# Designing a minibinder against a Herbaspirillum DUF6471 protein

An arginine in a loop is the landmark of this binding site on a DUF6471 domain-containing protein from Herbaspirillum. Nearby helices present a mixture of hydrophobic and charged side chains. The starting design was a 66-residue minibinder with three helices. All structures and outcomes described here were predicted by a model, and none was measured in the laboratory.

Target sequence: MSESHSPWIGLTARIVRVVLARQDVSYAKLVSGLAELGYVDDEKPLAARVSMGRIRLSLLLQIMKVANCPVPLLWREALSAEDVSVTEQEQWEFRASRVIAAEMSQCPLATVDEVTHKLVALGAGHTEKTLANQIHSGEMFLPVFLRFAVILRSPSLALFVDYSELLDVAAMEMRANEVDGS

Starting binder: DDDDDDDDAAAAAVESRLFDALLAQAFAYGIEDDDEIYNRVESSLEVFRRNRGDPEFFEFIAGLLQ

The two are predicted to dock like this:
């Protein structure tokens, strides 16, 4: 199964585009703002990355910051987190790990082992060990985080994509996995 | 649905638990508009109803609610 053709990629691209459109942020303005937060890229490579779903959760958080996008209430404490001993980009990876931890804390049955098992069932494309490391480090791509949101029944992305749409994609992928049979 | 009383009862139980879980999550995340909460939860229940005939999907949802 190719992740590049996954419906999770389409949702990833849509979330970023919705954030930018609602806040009237061009890619030129986005590139400039991201550079101030420690993420350096050009307009065309960044737009391609968005279209291919190669967006880490940390980059989504940076995009939301540049766009002055309203943030989910649950994420507010995580996004104010600081570690003075790290680079600006490492701050955003740290904040991403804190967002993931906040999401996990809202689901009492959410052990890492159970979540990683379910992430594999939703076609995350990594081993459970790798997914566990991503949960801890915050180095999780947005398509994987969308699966994570399904598992935790998280409404955090509701401003951009309804949980029912995430659930639809999950159902679609599970039917596709049955045909693949691996 | 006509002759599937036991399956209907199991599905209704999972749907009821899904409703409760999604409602609780909306409140825990600080969503305060009751109409918005209800509409979002109902949209997800509609997805469940459309796909509950797929055993893998049904068991996946049931597992989320443990």
């Amino acid at each position: 199964m190719s992740e590049s053709h996954s419906p999770w990629i389409g949702l990833t691209a849509r979330i970023v585009r919705v954030v930018l459109a609602r806040q009237d942020v061009s890619y030129a303005k986005l590139v400039s703002g991201l550079a101030e937060l420690g993420y350096v890229d050009d307009e065309k490579p960044l737009a391609a990355r968005v279209s291919m779903g190669r967006i880490r959760l940390s980059l989504l958080l940076q995009i939301m910051k540049v766009a002055n996008c309203p943030v989910p209430l649950l994420w507010r404490e995580a996004l104010s987190a600081e570690d003075v001993s790290v680079t600006e980009q490492e701050q955003w990876e740290f904040r991403a790990s804190r967002v993931i931890a906040a999401e996990m804390s809202q689901c009492p049955l959410a052990t890492v082992d159970e979540v990683t098992h379910k992430l594999v069932a939703l076609g995350a494309g990594h081993t459970e060990k790798t997914l566990a490391n991503q949960i801890h480090s915050g180095e999780m791509f947005l398509p994987v985080f969308l699966r994570f949101a399904v598992i935790l029944r998280s409404p955090s992305l509701a401003l951009f994509v309804d949980y029912s749409e995430l659930l639809d994609v999950a159902a679609m992928e599970m039917r596709a996995n049955e045909v693949d049979g691996s | 649905d006509d002759d599937d009383d036991d399956d209907d009862a199991a599905a209704a139980a999972v749907e009821s638990r899904l409703f409760d879980a999604l409602l609780a999550q909306a409140f825990a995340y600080g969503i305060e508009d009751d109409d918005e909460i209800y509409n979002r939860v109902e949209s997800s229940l509609e997805v469940f109803r459309r796909n509950r005939g797929d055993p893998e999907f049904f068991e996946f949802i049931a597992g989320l609610l443990q």

The binder's first helix lay against the target loop containing that arginine, Arg153. Its second and third helices met the target helix running from Tyr163 to Glu178. Each trial mutated the current lead, meaning the best design so far, and was judged against it.

## Trial 1: Glu56Ala

Glu56Ala, in the binder's third helix, was predicted to be helpful. The glutamate had rested against the target's Met174 and Glu178, bringing two negative charges together. Alanine still touched Glu178 and formed a hydrogen bond to it through the backbone. Relief of charge repulsion probably outweighed the loss of a hydrogen bond between binder Ser44 and the backbone of target Ser164. This variant became the current lead.

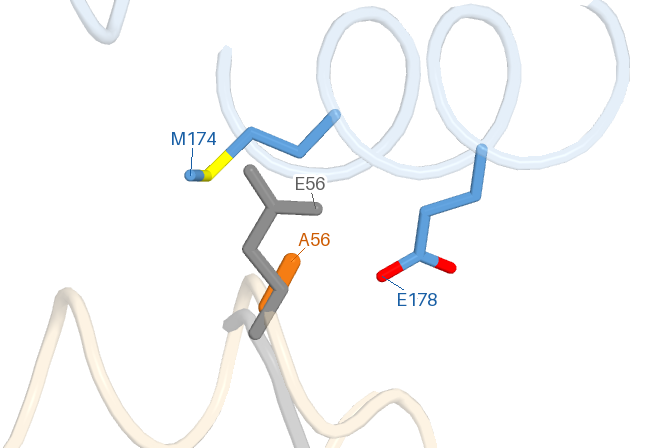
Glu56Ala beside Met174 and Glu178, with the old side chain in gray, the new one in orange and target residues in blue. These views use one predicted model apiece and draw its polar contacts as dashes; a bond that most other predictions lack is treated as absent in the text.

## Trial 2: Phe57Val

Phe57Val, also in the third helix, left predicted affinity about the same. Phenylalanine had contacted the target's Leu167 and Ala171, whereas valine touched Ala171 and Arg175. Elsewhere, binder Arg40 gained a hydrogen bond to the backbone of target Ala158, while binder Phe60 and Leu64 lost touch with target Lys118. These shifts may have cancelled out, and the mutation was not kept.

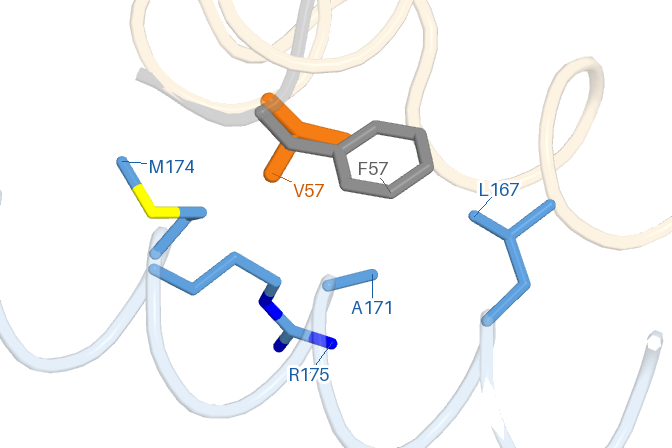
Phe57Val with the target's Leu167, Ala171, Met174 and Arg175.

## Trial 3: Phe60Trp

Phe60Trp brought a large predicted loss. From the third helix, phenylalanine had reached a mostly hydrophobic patch formed by the target's Lys118, Leu122, Val150 and Met174. Tryptophan kept the hydrophobic partners but lost Lys118, and binder Ala56 gained contact with Met174. Its bulkier ring may have fitted poorly, although such modest contact changes hardly explain the size of the loss. Phe60 stayed.

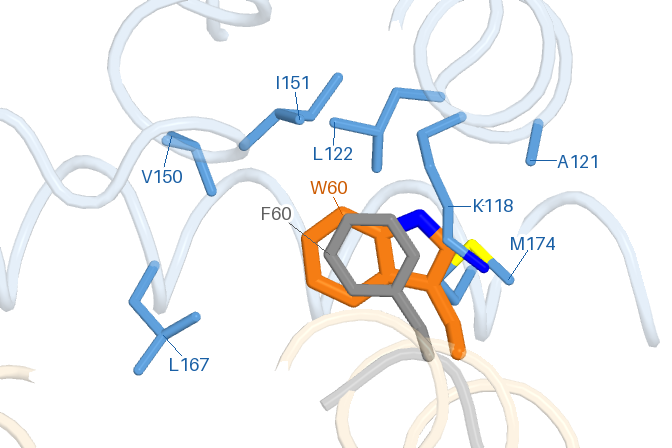
Phe60Trp among target residues including Lys118, Leu122, Val150 and Met174.

## Trial 4: Gln25Ser

With Gln25Ser in the first helix, the binder was less likely to bind, by the model. Glutamine had hydrogen-bonded to the backbone of target Leu152 and lain against Arg153 and Pro155. The shorter serine offered only a hydrogen bond to the Arg153 backbone. In this setting, the reduced coverage of the loop probably mattered, and the current lead kept Gln25.

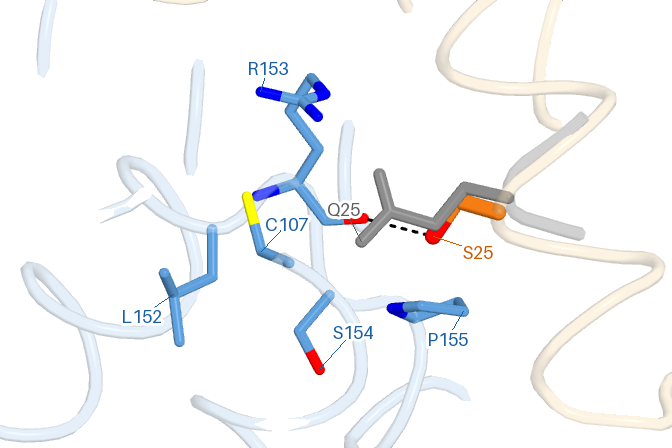
Gln25Ser beside the target's Leu152, Arg153 and Pro155.

## Trial 5: Ala21Ser

Ala21Ser, a turn earlier in the same helix, increased predicted affinity. Alanine had only grazed the target's Arg153, but serine formed a hydrogen bond with it. The hydroxyl apparently gave the arginine a polar partner while adding little bulk. The current lead now carried Ser21 and Ala56.

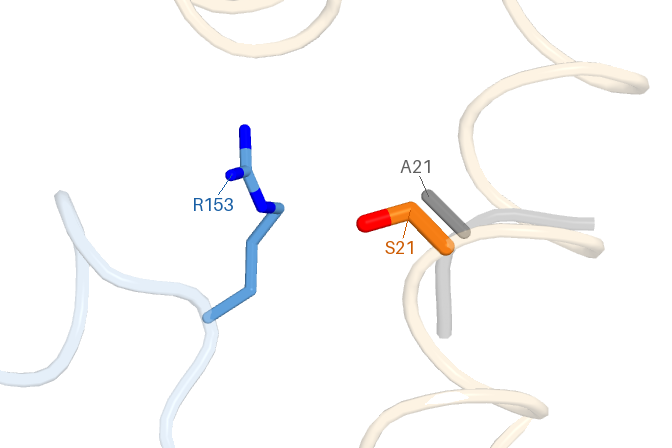
Ala21Ser next to the target's Arg153.

## Trial 6: Val47Ala

Val47Ala, in the second helix, was predicted to be harmful. Valine had sat against the target's Ser164, Leu167 and Asp168, and alanine no longer reached Asp168. Binder Asn51 gained a hydrogen bond to that aspartate, but the salt bridge from binder Arg40 to target Asp162 disappeared. Binder Ser44 and Phe60 also lost contact with target Ser164 and Val150, respectively. Valine's bulk may have helped seat the helix, and it was retained.

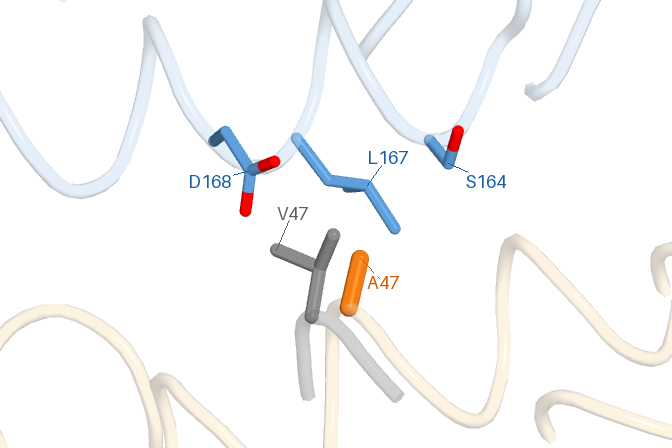
Val47Ala against the target's Ser164, Leu167 and Asp168.

## Trial 7: Gln25Ser, Tyr29Phe, Ile31Val and Arg40Tyr

Together, Gln25Ser, Tyr29Phe, Ile31Val and Arg40Tyr produced a predicted gain. At position 29 in the first helix, tyrosine had touched the target's Pro155 and Ser156. Phenylalanine, lacking the hydroxyl, nestled among Leu74, Glu103, Gln106, Cys107, Ser154 and Pro155. In the following binder loop, Val31 reached Pro155, where isoleucine had made no lasting contact.

In the second helix, Tyr40 gave up arginine's salt bridge to target Asp162, but lay against Pro155 and Tyr163 and hydrogen-bonded to the Arg153 backbone. Ser25 touched Arg153 without glutamine's hydrogen bonds, and binder Ser43 gained a hydrogen bond to target Ser164.

Closer hydrophobic packing around Pro155 was a plausible cause, though no single mutation could be credited. Gln25Ser, unfavorable alone, was either offset by its companions or better suited to their presence. All four mutations entered the current lead.

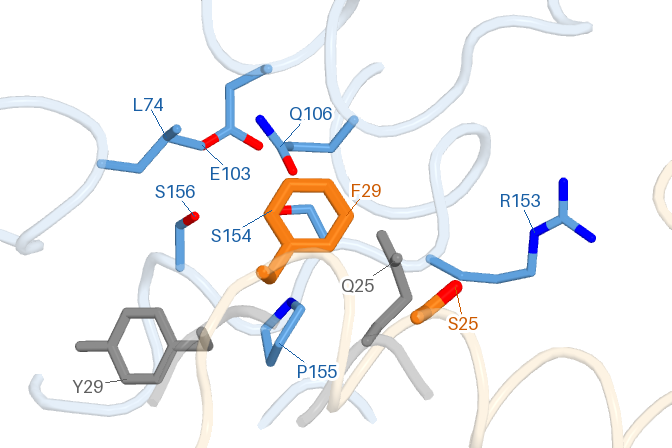
Tyr29Phe and Gln25Ser with target residues including Leu74, Glu103, Gln106, Arg153 and Pro155.

## Trial 8: Asn51Phe

Predicted affinity decreased with Asn51Phe in the second helix. Asparagine had touched the target's Ala171 and hydrogen-bonded to Arg175. Phenylalanine spread across Ala171, Met172 and Arg175 but could not supply that bond. Binder Asp54 gained a salt bridge to Arg175, while binder Ala56 lost contact with Met174. A small polar side chain seemed to suit this position better than a ring, and Asn51 remained.

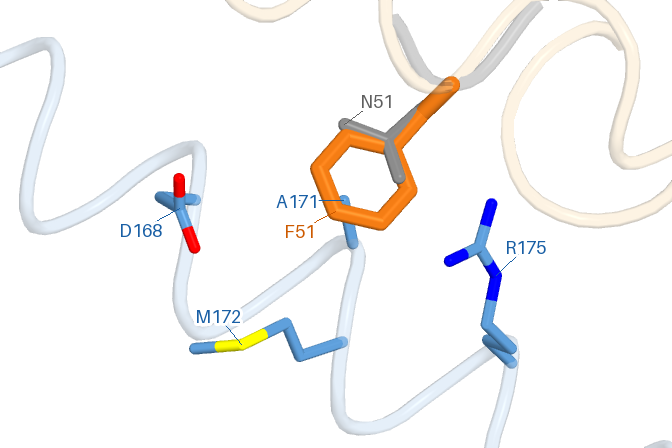
Asn51Phe near the target's Ala171, Met172 and Arg175.

## Trial 9: Leu22Glu, Ala28Glu, Tyr40Asp and Val47Ile

The combination of Leu22Glu, Ala28Glu, Tyr40Asp and Val47Ile was predicted to be very harmful. The model could not place this variant reliably, so its contacts were unknown. In the current lead, Leu22 lay against the target's Arg153 and Tyr163, Ala28 brushed Gln106, and Tyr40 covered Pro155. Putting carboxylates at these positions may have been costly, because charged groups resist leaving water. The part played by Val47Ile could not be separated, and the set was discarded.

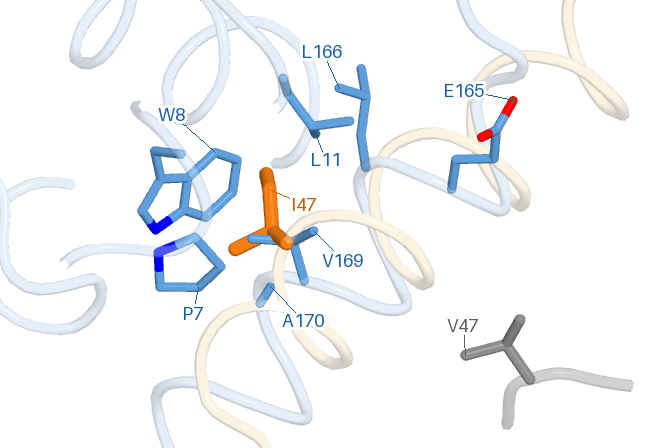
Val47Ile, with the variant laid onto the earlier design's pose, shown with target residues including Trp8, Leu166 and Val169.

## Trial 10: Val31Tyr, Tyr40Glu, Val47Glu and Ala56Tyr

Val31Tyr, Tyr40Glu, Val47Glu and Ala56Tyr made the binder much less likely to bind, by the model. No dependable binding arrangement emerged. In the current lead's geometry, Glu47 would approach the target's Asp168, Glu40 would replace the ring on Pro155, and the tyrosines would need more room than Val31 and Ala56. Repulsion, lost packing or crowding could each have contributed. None of the mutations was kept.

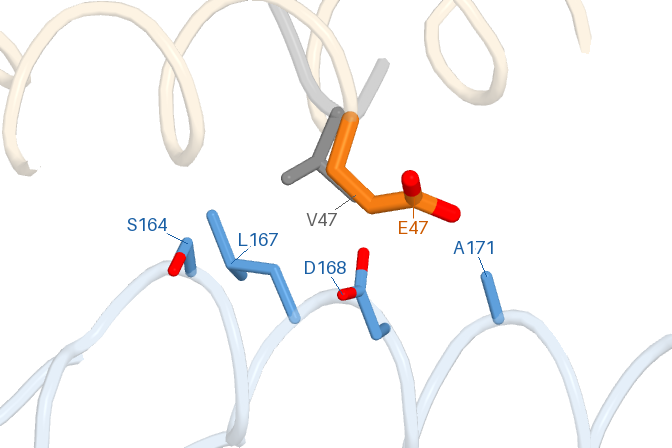
Val47Glu with the target's Ser164, Leu167, Asp168 and Ala171.

## Trial 11: Asp54Val

Asp54Val, in the loop between the second and third helices, caused a steep drop in predicted affinity. Aspartate had sat near the like charge of target Glu178. Valine removed that pairing and touched Arg175, while binder Ala56 lost contact with Met174. These contacts did not explain the result. Aspartate may have supported the loop's shape or benefited from the positive charge of Arg175, and it stayed in place.

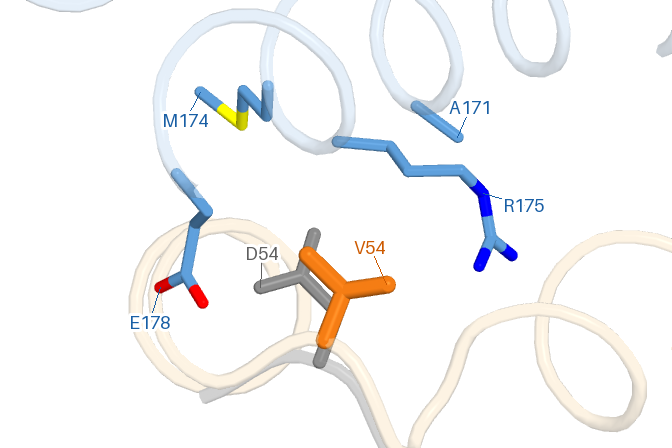
Asp54Val near the target's Met174, Arg175 and Glu178.

## Trial 12: Phe29Tyr, Ser44Arg, Phe60Val and Leu65Phe

A large predicted loss followed Phe29Tyr, Ser44Arg, Phe60Val and Leu65Phe. The variant's position on the target was uncertain. It altered both the ring beside target Pro155 and the ring on Leu122 and Val150. It also enlarged Ser44, which had adjoined target Tyr163, and Leu65, which had only skimmed Arg153. Any of these might have disturbed the fit, and the current lead stood.

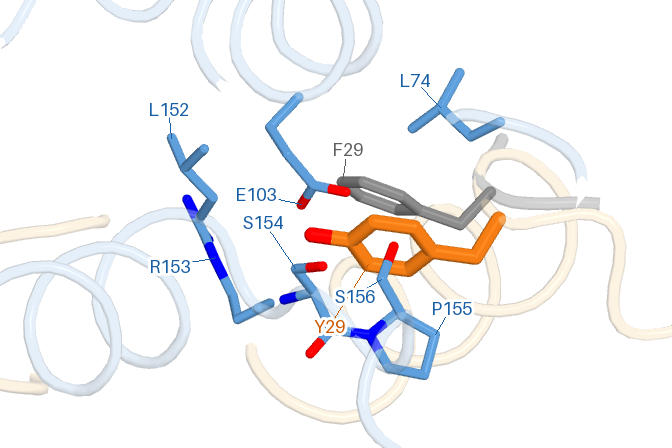
Phe29Tyr, with the variant laid onto the earlier design's pose, near the target's Leu74, Glu103 and Pro155.

## Trial 13: Phe29Tyr, Val31Leu, Asp54Thr and Glu59Arg

Predicted affinity fell sharply with Phe29Tyr, Val31Leu, Asp54Thr and Glu59Arg. Tyr29 kept most of phenylalanine's neighbors and hydrogen-bonded to target Glu103, but lost Cys107. Leu31 still touched Pro155, Thr54 met Arg175, and position 59 remained without a steady partner. Binder Ser25 lost contact with target Arg153, and binder Ser43 lost its bond to Ser164. Given the effect of Asp54Val, replacing the aspartate was a reasonable suspect, though not isolated here. The variant was set aside.

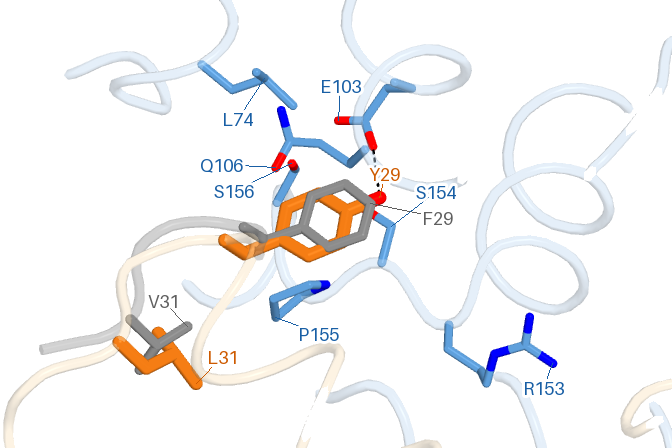
Phe29Tyr and Val31Leu with target residues including Leu74, Glu103, Gln106 and Pro155.

## Trial 14: Phe29Asp, Tyr40Phe, Asn51Ile and Asp54Gln

The model judged Phe29Asp, Tyr40Phe, Asn51Ile and Asp54Gln very harmful as a group. It found no convincing placement for the binder. Asp29 would put a negative charge near target Glu103 in place of a well-packed ring. Phe40 and Ile51 lacked the polar groups that could bond to the Arg153 backbone and to Arg175, and Asp54 was again replaced. The causes could not be disentangled, and nothing was carried forward.

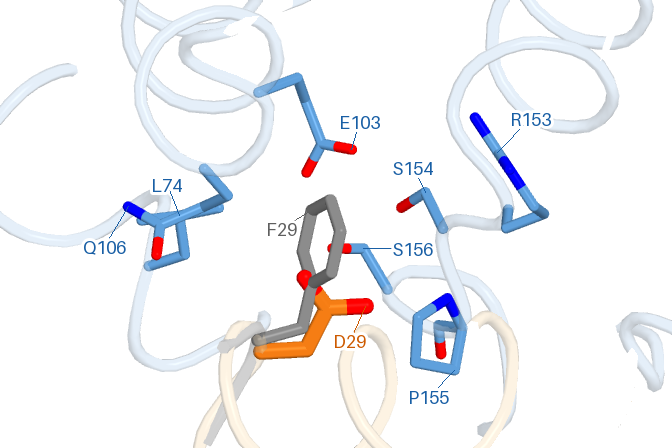
Phe29Asp, with the variant laid onto the earlier design's pose, near the target's Leu74, Glu103 and Pro155.

## Trial 15: Leu22Ile, Asn51Asp, Phe57Ile and Phe60Thr

With Leu22Ile, Asn51Asp, Phe57Ile and Phe60Thr, binding became far less likely, by the model. The arrangement of the complex was again unresolved. Losing both third-helix rings would leave less hydrophobic surface for the target's Leu122, Val150, Leu167 and Met174. Since Phe57Val had been tolerated, Phe60Thr was the more suspicious of that pair, but the mutations at 22 and 51 could also have mattered. The current lead was unchanged.

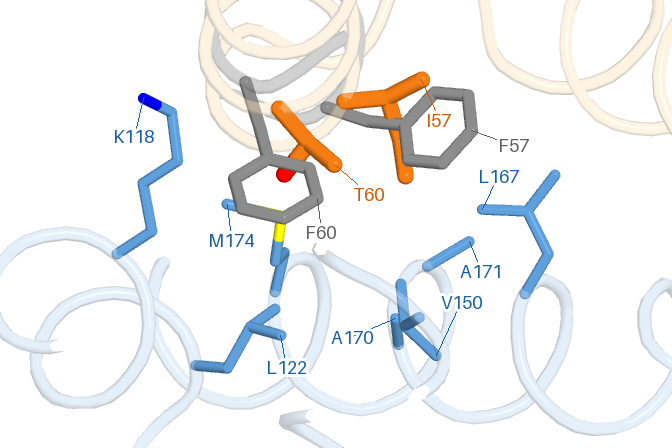
Phe60Thr and Phe57Ile, with the variant laid onto the earlier design's pose, near the target's Leu122, Val150, Leu167 and Met174.

## Trial 16: Glu36Ala

Glu36Ala, in the second helix, was predicted to be harmless but offered no clear gain. Neither side chain made lasting contact with the target, which probably explained the indifference. The mutation was not adopted.

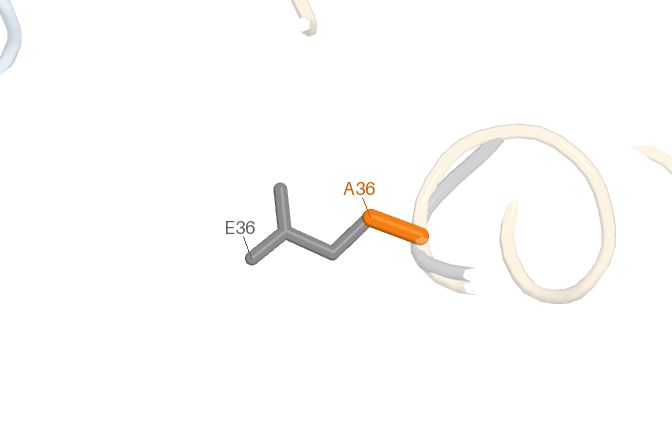
Glu36Ala, with no target residue close enough to be drawn.

## Trial 17: Leu22Val, Phe29Met, Val31Gln and Val47Ile

Leu22Val, Phe29Met, Val31Gln and Val47Ile together gave a large predicted loss. No trustworthy complex was obtained. Val22 would have less reach toward target Tyr163, flexible Met29 would replace a flat ring, and Gln31 would bring a polar group to Pro155. Ile47 would add bulk beside Leu167. Several small misfits may have accumulated, and the set was dropped.

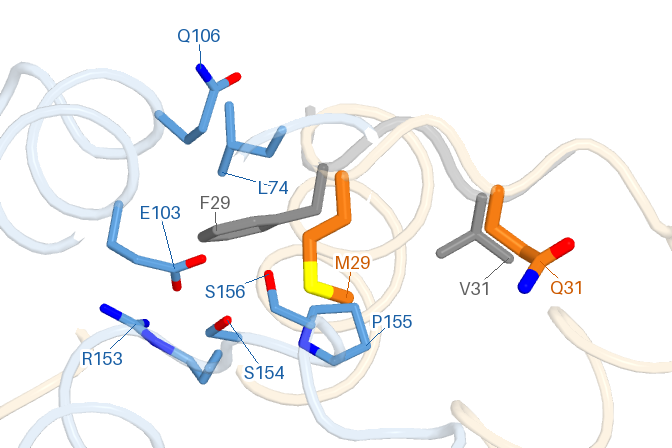
Phe29Met and Val31Gln, with the variant laid onto the earlier design's pose, near the target's Leu74, Gln106 and Pro155.

## Trial 18: Ser44Met

Ser44Met, in the second helix, greatly decreased predicted affinity. Serine had sat against the target's Tyr163, whereas the methionine variant could not be positioned with confidence. There may have been too little room for a long side chain, which would also fit the result for the set containing Ser44Arg. Ser44 was retained.

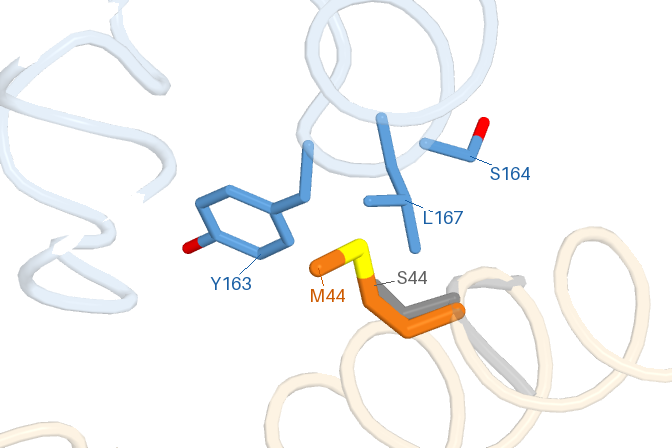
Ser44Met beside the target's Tyr163, Ser164 and Leu167.

## The final design

The best design was the one from trial 7, carrying Ala21Ser, Gln25Ser, Tyr29Phe, Ile31Val, Arg40Tyr and Glu56Ala. It was far more likely to bind than the starting design, by the model, and its interface was predicted with confidence.

Final binder: DDDDDDDDAAAAAVESRLFDSLLASAFAFGVEDDDEIYNYVESSLEVFRRNRGDPAFFEFIAGLLQ

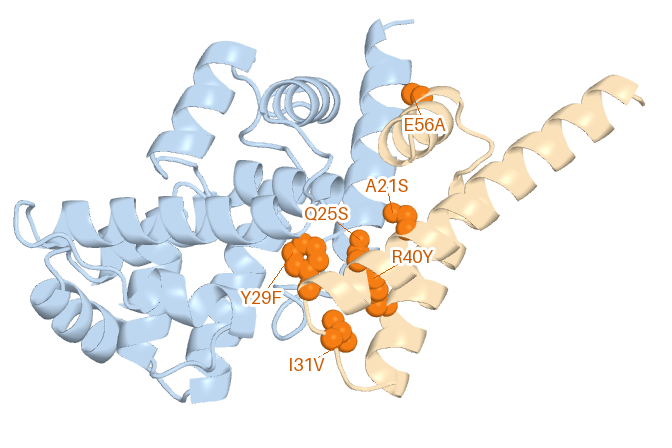
The final complex, with the target in pale blue, the binder in pale orange and side chains that differ from the start as orange spheres.

## What this target wants from a binder

Around the target's Arg153 and Pro155, the predictions favored a small hydrogen-bonding residue at binder position 21 and close packing from Leu22, Phe29, Val31 and Tyr40. The evidence for those packing residues came only from combined mutations, and Ser25 was supported only in their company.

Along the target helix from Tyr163 to Glu178, they favored a small residue at binder position 44, valine at 47, polar asparagine at 51 and a small neutral residue at 56. Binder Arg50 supplied a salt bridge to target Asp168, and Leu64 met Lys118 and Ile151, though neither was varied. Phenylalanine at 60 suited the patch formed by Leu122, Val150 and Met174, while position 57 tolerated a smaller hydrophobic side chain.

The predictions argued against extra bulk at 44, 51 and 60, against glutamate at 56 and, less directly, against carboxylates at the packing positions. They also favored keeping Asp54 despite its closeness to target Glu178, so a nearby like charge was not always worth removing.